The starting design is a 63-residue helical minibinder that finds no well-defined position on its target, lymphocyte antigen 86 from Neobatrachia. Every structure and binding effect described here is computed, not measured.

Target: MPVAKGRKRTKGLFGKEKDRFCTMKDFSIFLFAFCCLYLGEMKEWPRHTVCRMKNVEVYYKSCDPLQDIGVSFNPCPLGDRDHVNLTIGVILRHHINSLFCNVNIFNNGHKLLNYEETFCDHLQRYSFCRKKKGEFVLFHHPVRIPISFIPQGNFRILTQLLNEDNLTIACADFNINIA

Starting binder: EEDFKILVYRFIRFIFGQDEKDDDKDDFRKLLKELRELLKKIKNKGQRRVIIIIIKILESMIQ

Predicted structure:
């Protein structure tokens, strides 16, 4: 009676190679890549229109990936009007004991100016100073903008606000067209 | 350079950081005079452009 059962039970060794047969690897890699691409294309915040007048257009986007920001001018600046009420609305994701402001201004792609200032140190001049995480900040401030004397062109204003722990409070990327 | 930053910061703080009074016109005229003098000395084209813009804005706010 010849027994042609020379087969060895090497299932232990074959089990070690199961990682090489990762049939889910074809779908998993594809699904992982798709999810990474989808997440890497994080939803940008919508572009908001602040003003659309014949001589000036102002748009902005939040550059904080975690929240949008409300900004308005009332009234919109015209050549004859230089007084505008700025309104900013934001929910605090972090507290404010000190607020570091960094503003970069560009004209037609060229950097014109970097401005840095710290608020809420010893002077508590604004309502948002010492506000806590989870509070809503509605900031109203009058500004003078004599728009008729600002040269024609495209301006970008990148405004970044950080607290004392270097955490983002707000970030706004403005695009301003002056005709 | 340092004069440029100081004058630009004074201007920006004026625009955004004050609850102002009528006596601010004398401060505007002083800043305007200092900017005009700085413009004579500055050669950087980008800085010159910023100074010219600020000068025009200040002139309109005085009148």
């Amino acid at each position: 009676m010849p027994v042609a059962k020379g087969r060895k039970r090497t299932k232990g060794l074959f089990g070690k190679e199961k990682d090489r047969f990762c049939t889910m690897k074809d779908f998993s890699i594809f699904l992982f890549a798709f999810c990474c691409l989808y997440l890497g294309e994080m939803k940008e915040w919508p572009r908001h229109t602040v003003c659309r007048m014949k001589n000036v257009e102002v748009y902005y986007k939040s550059c904080d990936p975690l929240q949008d920001i409300g900004v308005s001018f009332n009234p919109c600046p015209l050549g004859d009007r230089d007084h505008v009420n700025l309104t900013i609305g934001v929910i605090l994701r972090h507290h404010i004991n000190s607020l570091f402001c960094n503003v970069n201004i560009f004209n037609n792609g060229h950097k014109l100016l970097n401005y840095e200032e710290t608020f809420c140190d010893h002077l508590q001049r604004y309502s948002f100073c010492r506000k806590k995480k989870g509070e809503f900040v509605l900031f109203h401030h009058p500004v003078r903008i004599p728009i008729s004397f600002i040269p024609q062109g495209n301006f970008r204003i990148l405004t970044q606000l950080l607290n004392e722990d270097n955490l983002t409070i707000a970030c706004a990327d403005f695009n301003i067209n002056i005709a | 350079e340092e004069d440029f930053k100081i004058l630009v910061y004074r201007f920006i703080r004026f625009i955004f950081g004050q609850d102002e009074k009528d006596d601010d016109k004398d401060d505007f005229r002083k800043l305007l005079k200092e900017l005009r003098e700085l413009l004579k000395k500055i050669k950087n084209k980008g800085q010159r452009r910023v100074i010219i813009i600020i000068i025009k804005i200040l002139e309109s706010m005085i009148q």

Each mutant is built on the template, the best design so far. Residues belong to the binder unless marked as the target's.

## Mutant 1

Lys56 and Ile57, in helix 3, have no reliable partners. What does Lys56Tyr + Ile57Leu do?

Prediction: Computed binding goes down. The binder remains unplaced, so no contact explains why.

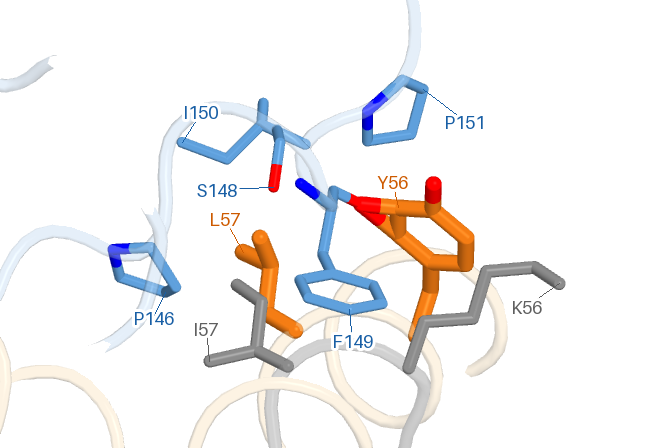
Lys56Tyr + Ile57Leu near target Pro146, Phe149 and Pro151, with old side chains gray, new ones orange and target residues blue. These views use one predicted model apiece and draw its polar contacts as dashes; the text goes by what most predictions agree on, which may be fewer bonds.

## Mutant 2

How does Val8Glu + Arg13Tyr + Lys56Leu fare, adding an acid and removing positive charges across helices 1 and 3?

Prediction: It scores below the template, again without a settled position.

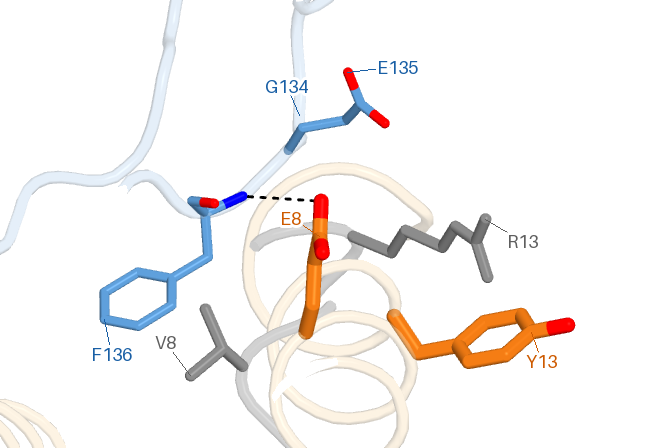
Val8Glu + Arg13Tyr, with the binders overlaid, near target Gly134, Glu135 and Phe136.

## Mutant 3

Tyr9Trp + Ile15Val + Ser60Thr resizes two side chains in helix 1 and one in helix 3. What follows?

Prediction: The mutant is predicted to bind more weakly, and its contacts stay uncertain.

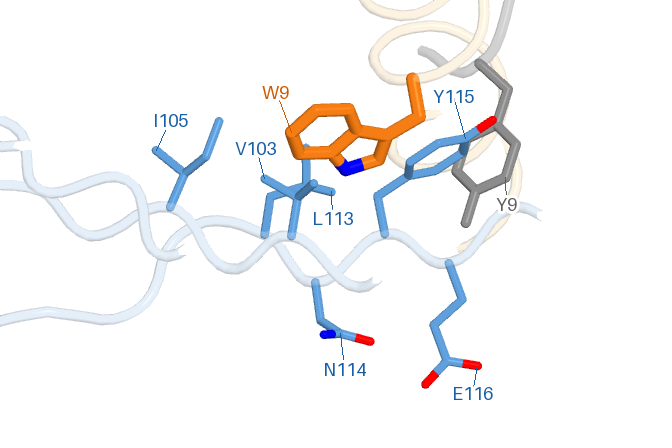
Tyr9Trp near target Leu113, Tyr115 and Glu116.

## Mutant 4

What if Arg13Phe + Gln18His puts rings into helix 1 and the following loop?

Prediction: The pair is computed to be unfavorable. Neither ring finds a dependable partner.

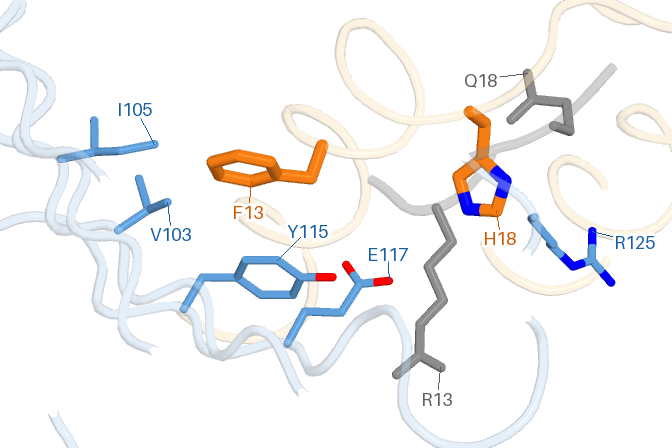
Arg13Phe + Gln18His near target Tyr115, Glu117 and Arg125.

## Mutant 5

Phe14Ile + Asp19Thr removes a ring from helix 1 and a charge from the loop. Does it matter?

Prediction: Computed binding is about the same, with placement still unresolved. The template stays.

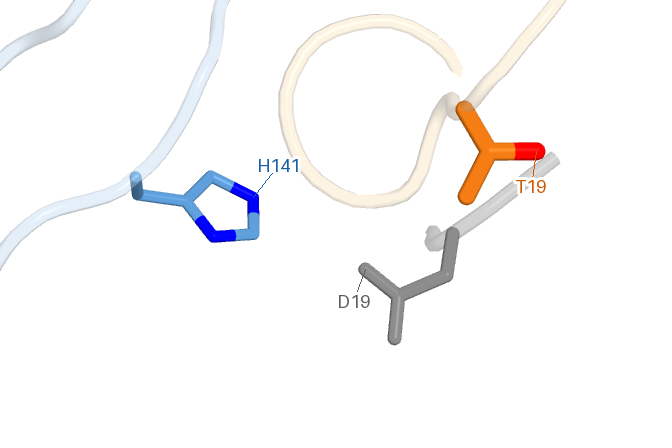
Asp19Thr near target His141.

## Mutant 6

Phe16Glu + Asp19Glu + Val50Arg lengthens a loop acid and swaps hydrophobic residues in helices 1 and 3 for charged ones. What happens?

Prediction: The mutant is inferior by the score, with no clear interface to interpret.

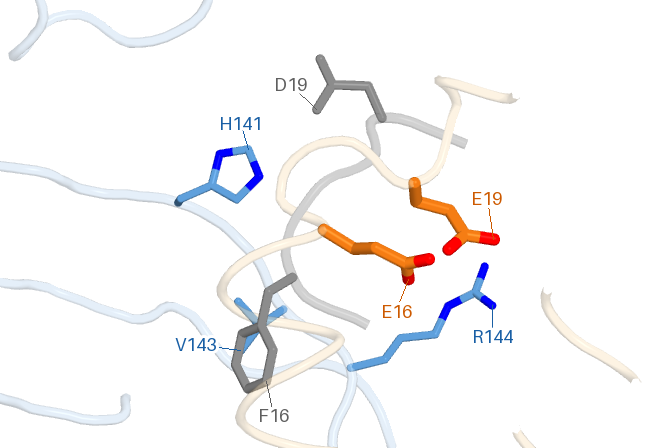
Phe16Glu + Asp19Glu near target His141, Val143 and Arg144.

## Mutant 7

What comes of Val8Ile + Arg13Glu + Glu20Lys, which enlarges a helix 1 side chain and reverses charges in that helix and the loop?

Prediction: Computed binding drops, and the binder's position remains undefined.

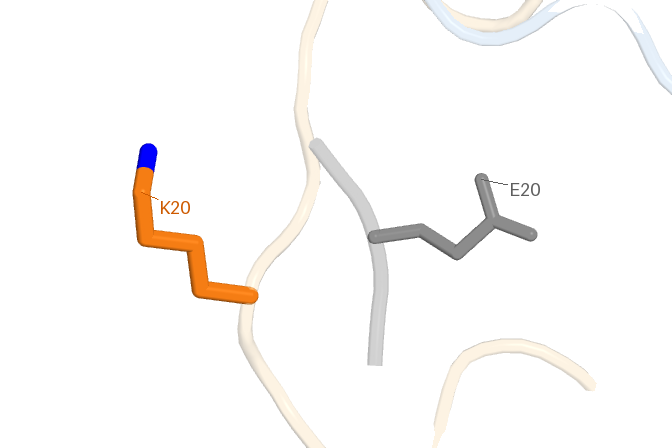
Glu20Lys, with the binders overlaid and no target residue close enough to draw.

## Mutant 8

Tyr9Ile + Arg13Asn + Arg49Asn takes a ring from helix 1 and an arginine each from helices 1 and 3. How does it compare?

Prediction: It scores below the starting design and has no trustworthy contacts.

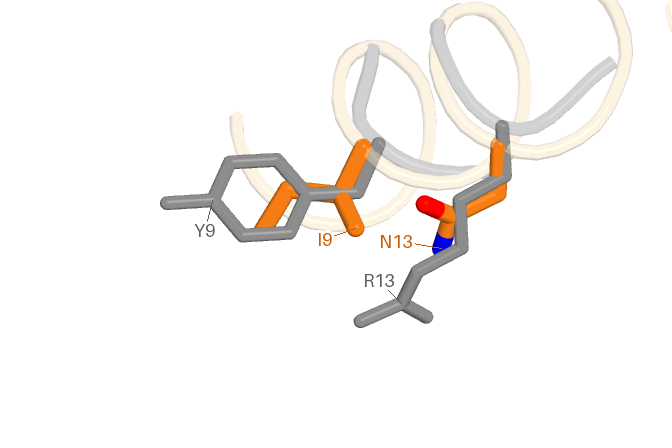
Tyr9Ile + Arg13Asn, with the binders overlaid and no target residue within drawing range.

## Mutant 9

Phe14 and Ile15, in helix 1, have no established partners. What does Phe14Ile + Ile15Leu do?

Prediction: Computed binding goes up, and this becomes the template. The binder now has a defined position: Leu15 rests against target Arg144 and their backbones form a hydrogen bond, while Ile14 grazes the same arginine. A backbone bond needs no particular side chain, so leucine's shape may simply let the chains approach. Phe14Ile made little difference alongside Asp19Thr, which points toward Leu15 without isolating it.

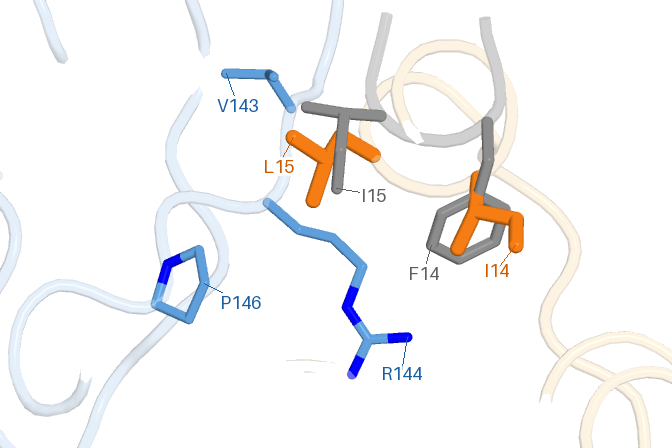
Phe14Ile + Ile15Leu near target Val143, Arg144 and Pro146.

## Mutant 10

Loop residue Gly17 has no lasting contact. In helix 3, Val50 lies against target Leu112 and Lys56 brushes target Phe149. What about Gly17Asn + Val50Gly + Lys56Arg?

Prediction: The mutant is predicted to bind far more tightly, and all three changes are kept. Their own contacts are faint: Asn17 with target Arg144, Gly50 with target Leu112, and Arg56 with target Ser148, Phe149 and Pro151. Elsewhere, Lys5 gains a salt bridge to target Glu116, and Glu20 settles against target His83 and Arg144. Less bulk at position 50 may let the whole binder seat better, though no single change can be credited.

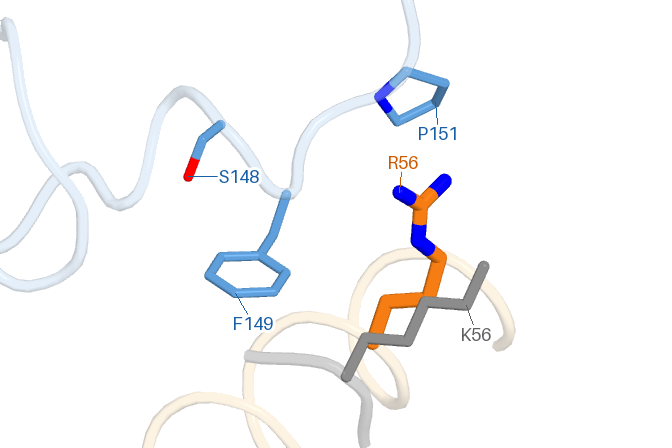
Lys56Arg near target Ser148, Phe149 and Pro151.

## Mutant 11

Leu15 bonds to the backbone of target Arg144. In the loop, Gln18 meets target His141 and Pro142, and Glu20 meets target His83 and Arg144. What does the aromatic set Leu15Phe + Gln18Tyr + Glu20Tyr do?

Prediction: Computed binding goes down sharply, and the binder shifts. Phe15 now lies on target Pro146 and Ile150, and Tyr20 on target Arg81. Tyr18 meets target Phe149 and makes a backbone hydrogen bond to target Arg144.

Helix 3 gains packing, but helix 1 loses the position 15 backbone bond, the Lys5 salt bridge, and the contacts of Tyr9 with target Glu117 and Phe16 with target His141. The bulky rings probably push helix 1 out of register.

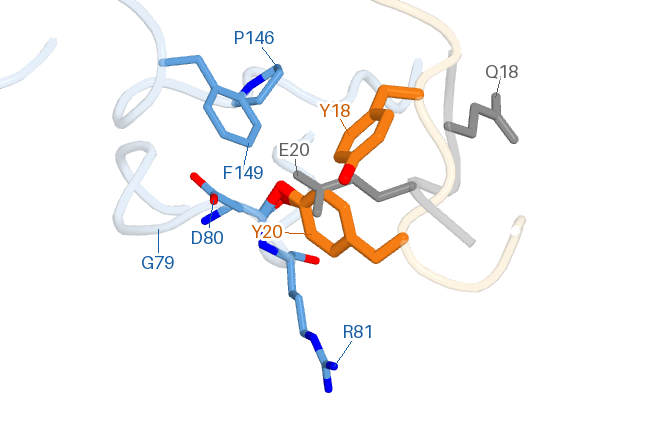
Gln18Tyr + Glu20Tyr, with the binders overlaid, near target Arg81, Pro146 and Phe149.

## Mutant 12

Glu20 leans on target His83 and Arg144, Gly50 skims target Leu112, and Ser60 sits against target Phe149. How does Glu20Met + Gly50Asp + Ser60Gly fare?

Prediction: It scores far below the template and loses its defined position. Plausible costs include removing an acid beside an arginine, putting a charge beside a leucine, and loosening helix 3 with another glycine.

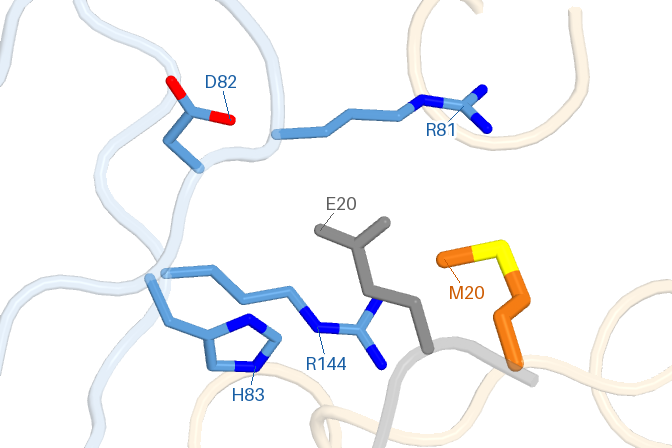
Glu20Met, overlaid on the template, near target Arg81, His83 and Arg144.

## Mutant 13

Leu15 pairs with target Arg144, Gly50 lies by target Leu112, and Ile53 nestles against target Pro151 and Phe155. What follows from Leu15Phe + Gly50Lys + Ile53Phe?

Prediction: The set is computed to be highly unfavorable, leaving no reliable interface. All three residues grow, so crowding is a likely cause. Both mutants carrying Phe15 fall steeply, though neither tests it alone.

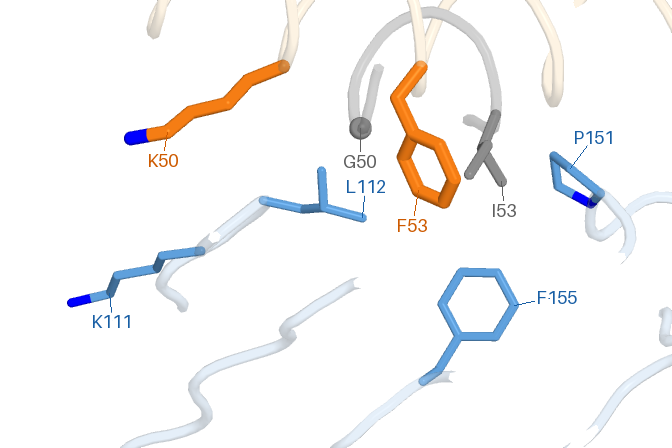
Gly50Lys + Ile53Phe near target Lys111, Leu112, Pro151 and Phe155.

## Mutant 14

Phe16 covers target His141 and Val143, Arg56 lightly touches the patch around target Phe149, and terminal Gln63 has no steady partner. What does Phe16Ala + Arg56Lys + Gln63Glu do?

Prediction: The mutant is predicted to bind much more weakly and no longer settles in place. Loss of the Phe16 ring is the leading suspect, since alanine cannot cover the same surface, but the other changes may contribute.

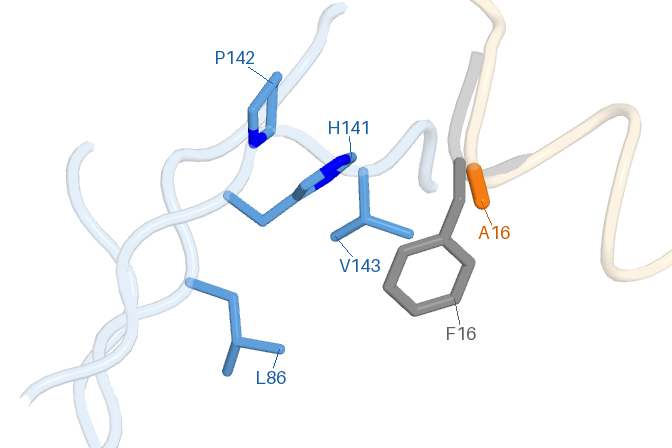
Phe16Ala, overlaid on the template, near target Leu86, His141 and Val143.

## Mutant 15

Phe4, in helix 1, contacts target Leu113. Arg49 lies along target Asn107 and Leu112, hydrogen bonding to the asparagine. What is the effect of Phe4Leu + Arg49Thr?

Prediction: Computed binding holds about level, and the template stays. Thr49 still meets target Leu112 but lacks the hydrogen bond, while Leu4 and Val8 are both out of contact with target Leu113. These lost interactions appear dispensable.

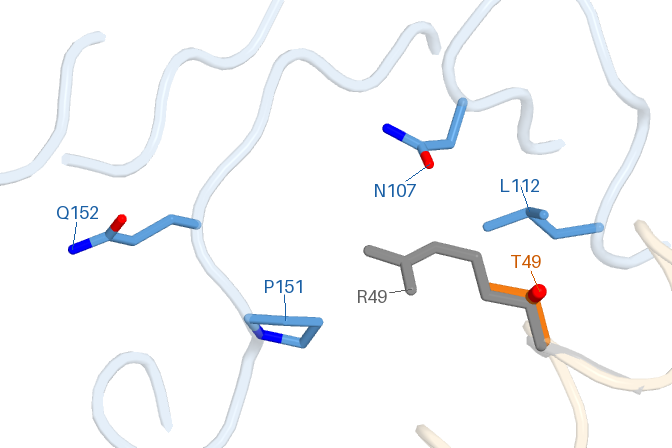
Arg49Thr near target Asn107, Leu112, Pro151 and Gln152.

## Mutant 16

Tyr9 rests on target Tyr115 and Glu117. In helix 3, Gln47 grazes target Lys111 and Leu112, and Ile54 contacts target Leu113. How does Tyr9Gln + Gln47Asn + Ile54Met compare?

Prediction: It is superior by the score and becomes the template. Gln9 stays against target Tyr115 and adds a hydrogen bond to the backbone of target Glu116. Asn47 and Met54 keep their predecessors' partners, while Val8 loses target Leu113 and Ile53 loses target Phe155. Glutamine's amide suits an exposed strand backbone and may explain the gain, though flexible methionine could also help.

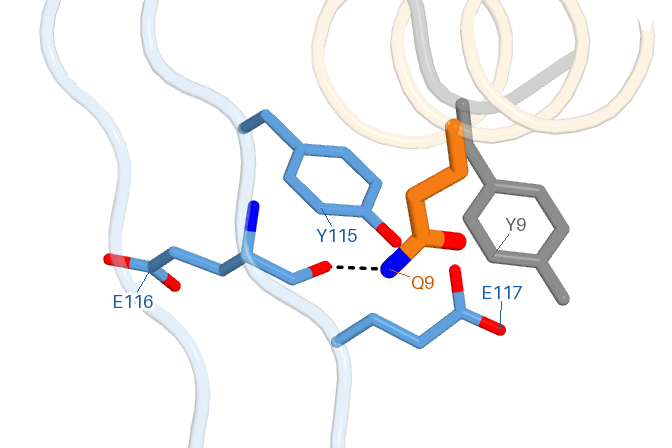
Tyr9Gln near target Tyr115, Glu116 and Glu117.

## The resulting design

Mutant 16 is the best overall and scores far above the start, with a confidently modelled interface. It carries Tyr9Gln + Phe14Ile + Ile15Leu + Gly17Asn + Gln47Asn + Val50Gly + Ile54Met + Lys56Arg.

Final binder: EEDFKILVQRFIRILFNQDEKDDDKDDFRKLLKELRELLKKIKNKGNRRGIIIMIRILESMIQ

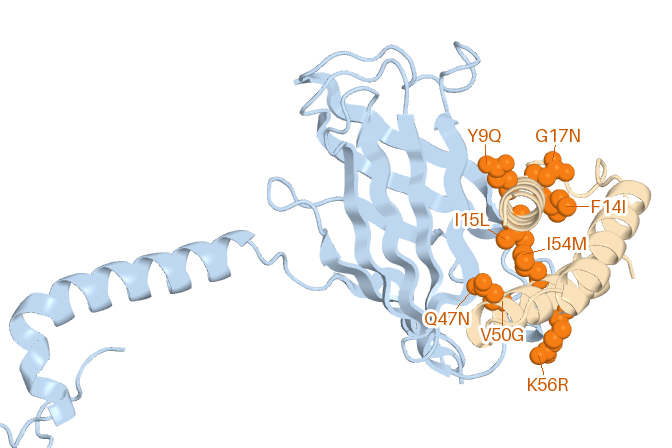
The final complex, with the target pale blue, the binder pale orange and side chains that differ from the start as orange spheres.

## What this target wants

The predictions favor a binder that grips two target strands. Along one, Leu15 bonds backbone to backbone with target Arg144, the large hydrophobic Phe16 covers target Leu86, His141 and Val143, and polar Gln18 hydrogen bonds to target His141. Acidic loop residues flank target Arg144, with Glu20 packing against it and Asp23 forming a salt bridge.

Along the other strand, the models favor positive Lys5 and Arg13 opposite target Glu116 and Glu117. Val8, Gln9 and Ile12 gather around target Tyr115, with the Gln9 amide reaching the strand's backbone.

Helix 3 adds nonaromatic hydrophobic contacts, placing Ile53, Met54 and Ile57 on target Pro151, Leu113 and Pro146 respectively, while tiny Gly50 leaves room for target Leu112.

The predictions argue against aromatic rings at positions 15, 18, 20 and 53, charge at position 50, and loss of the ring at position 16. Each warning comes from combined changes, so the blame on any one position remains an inference.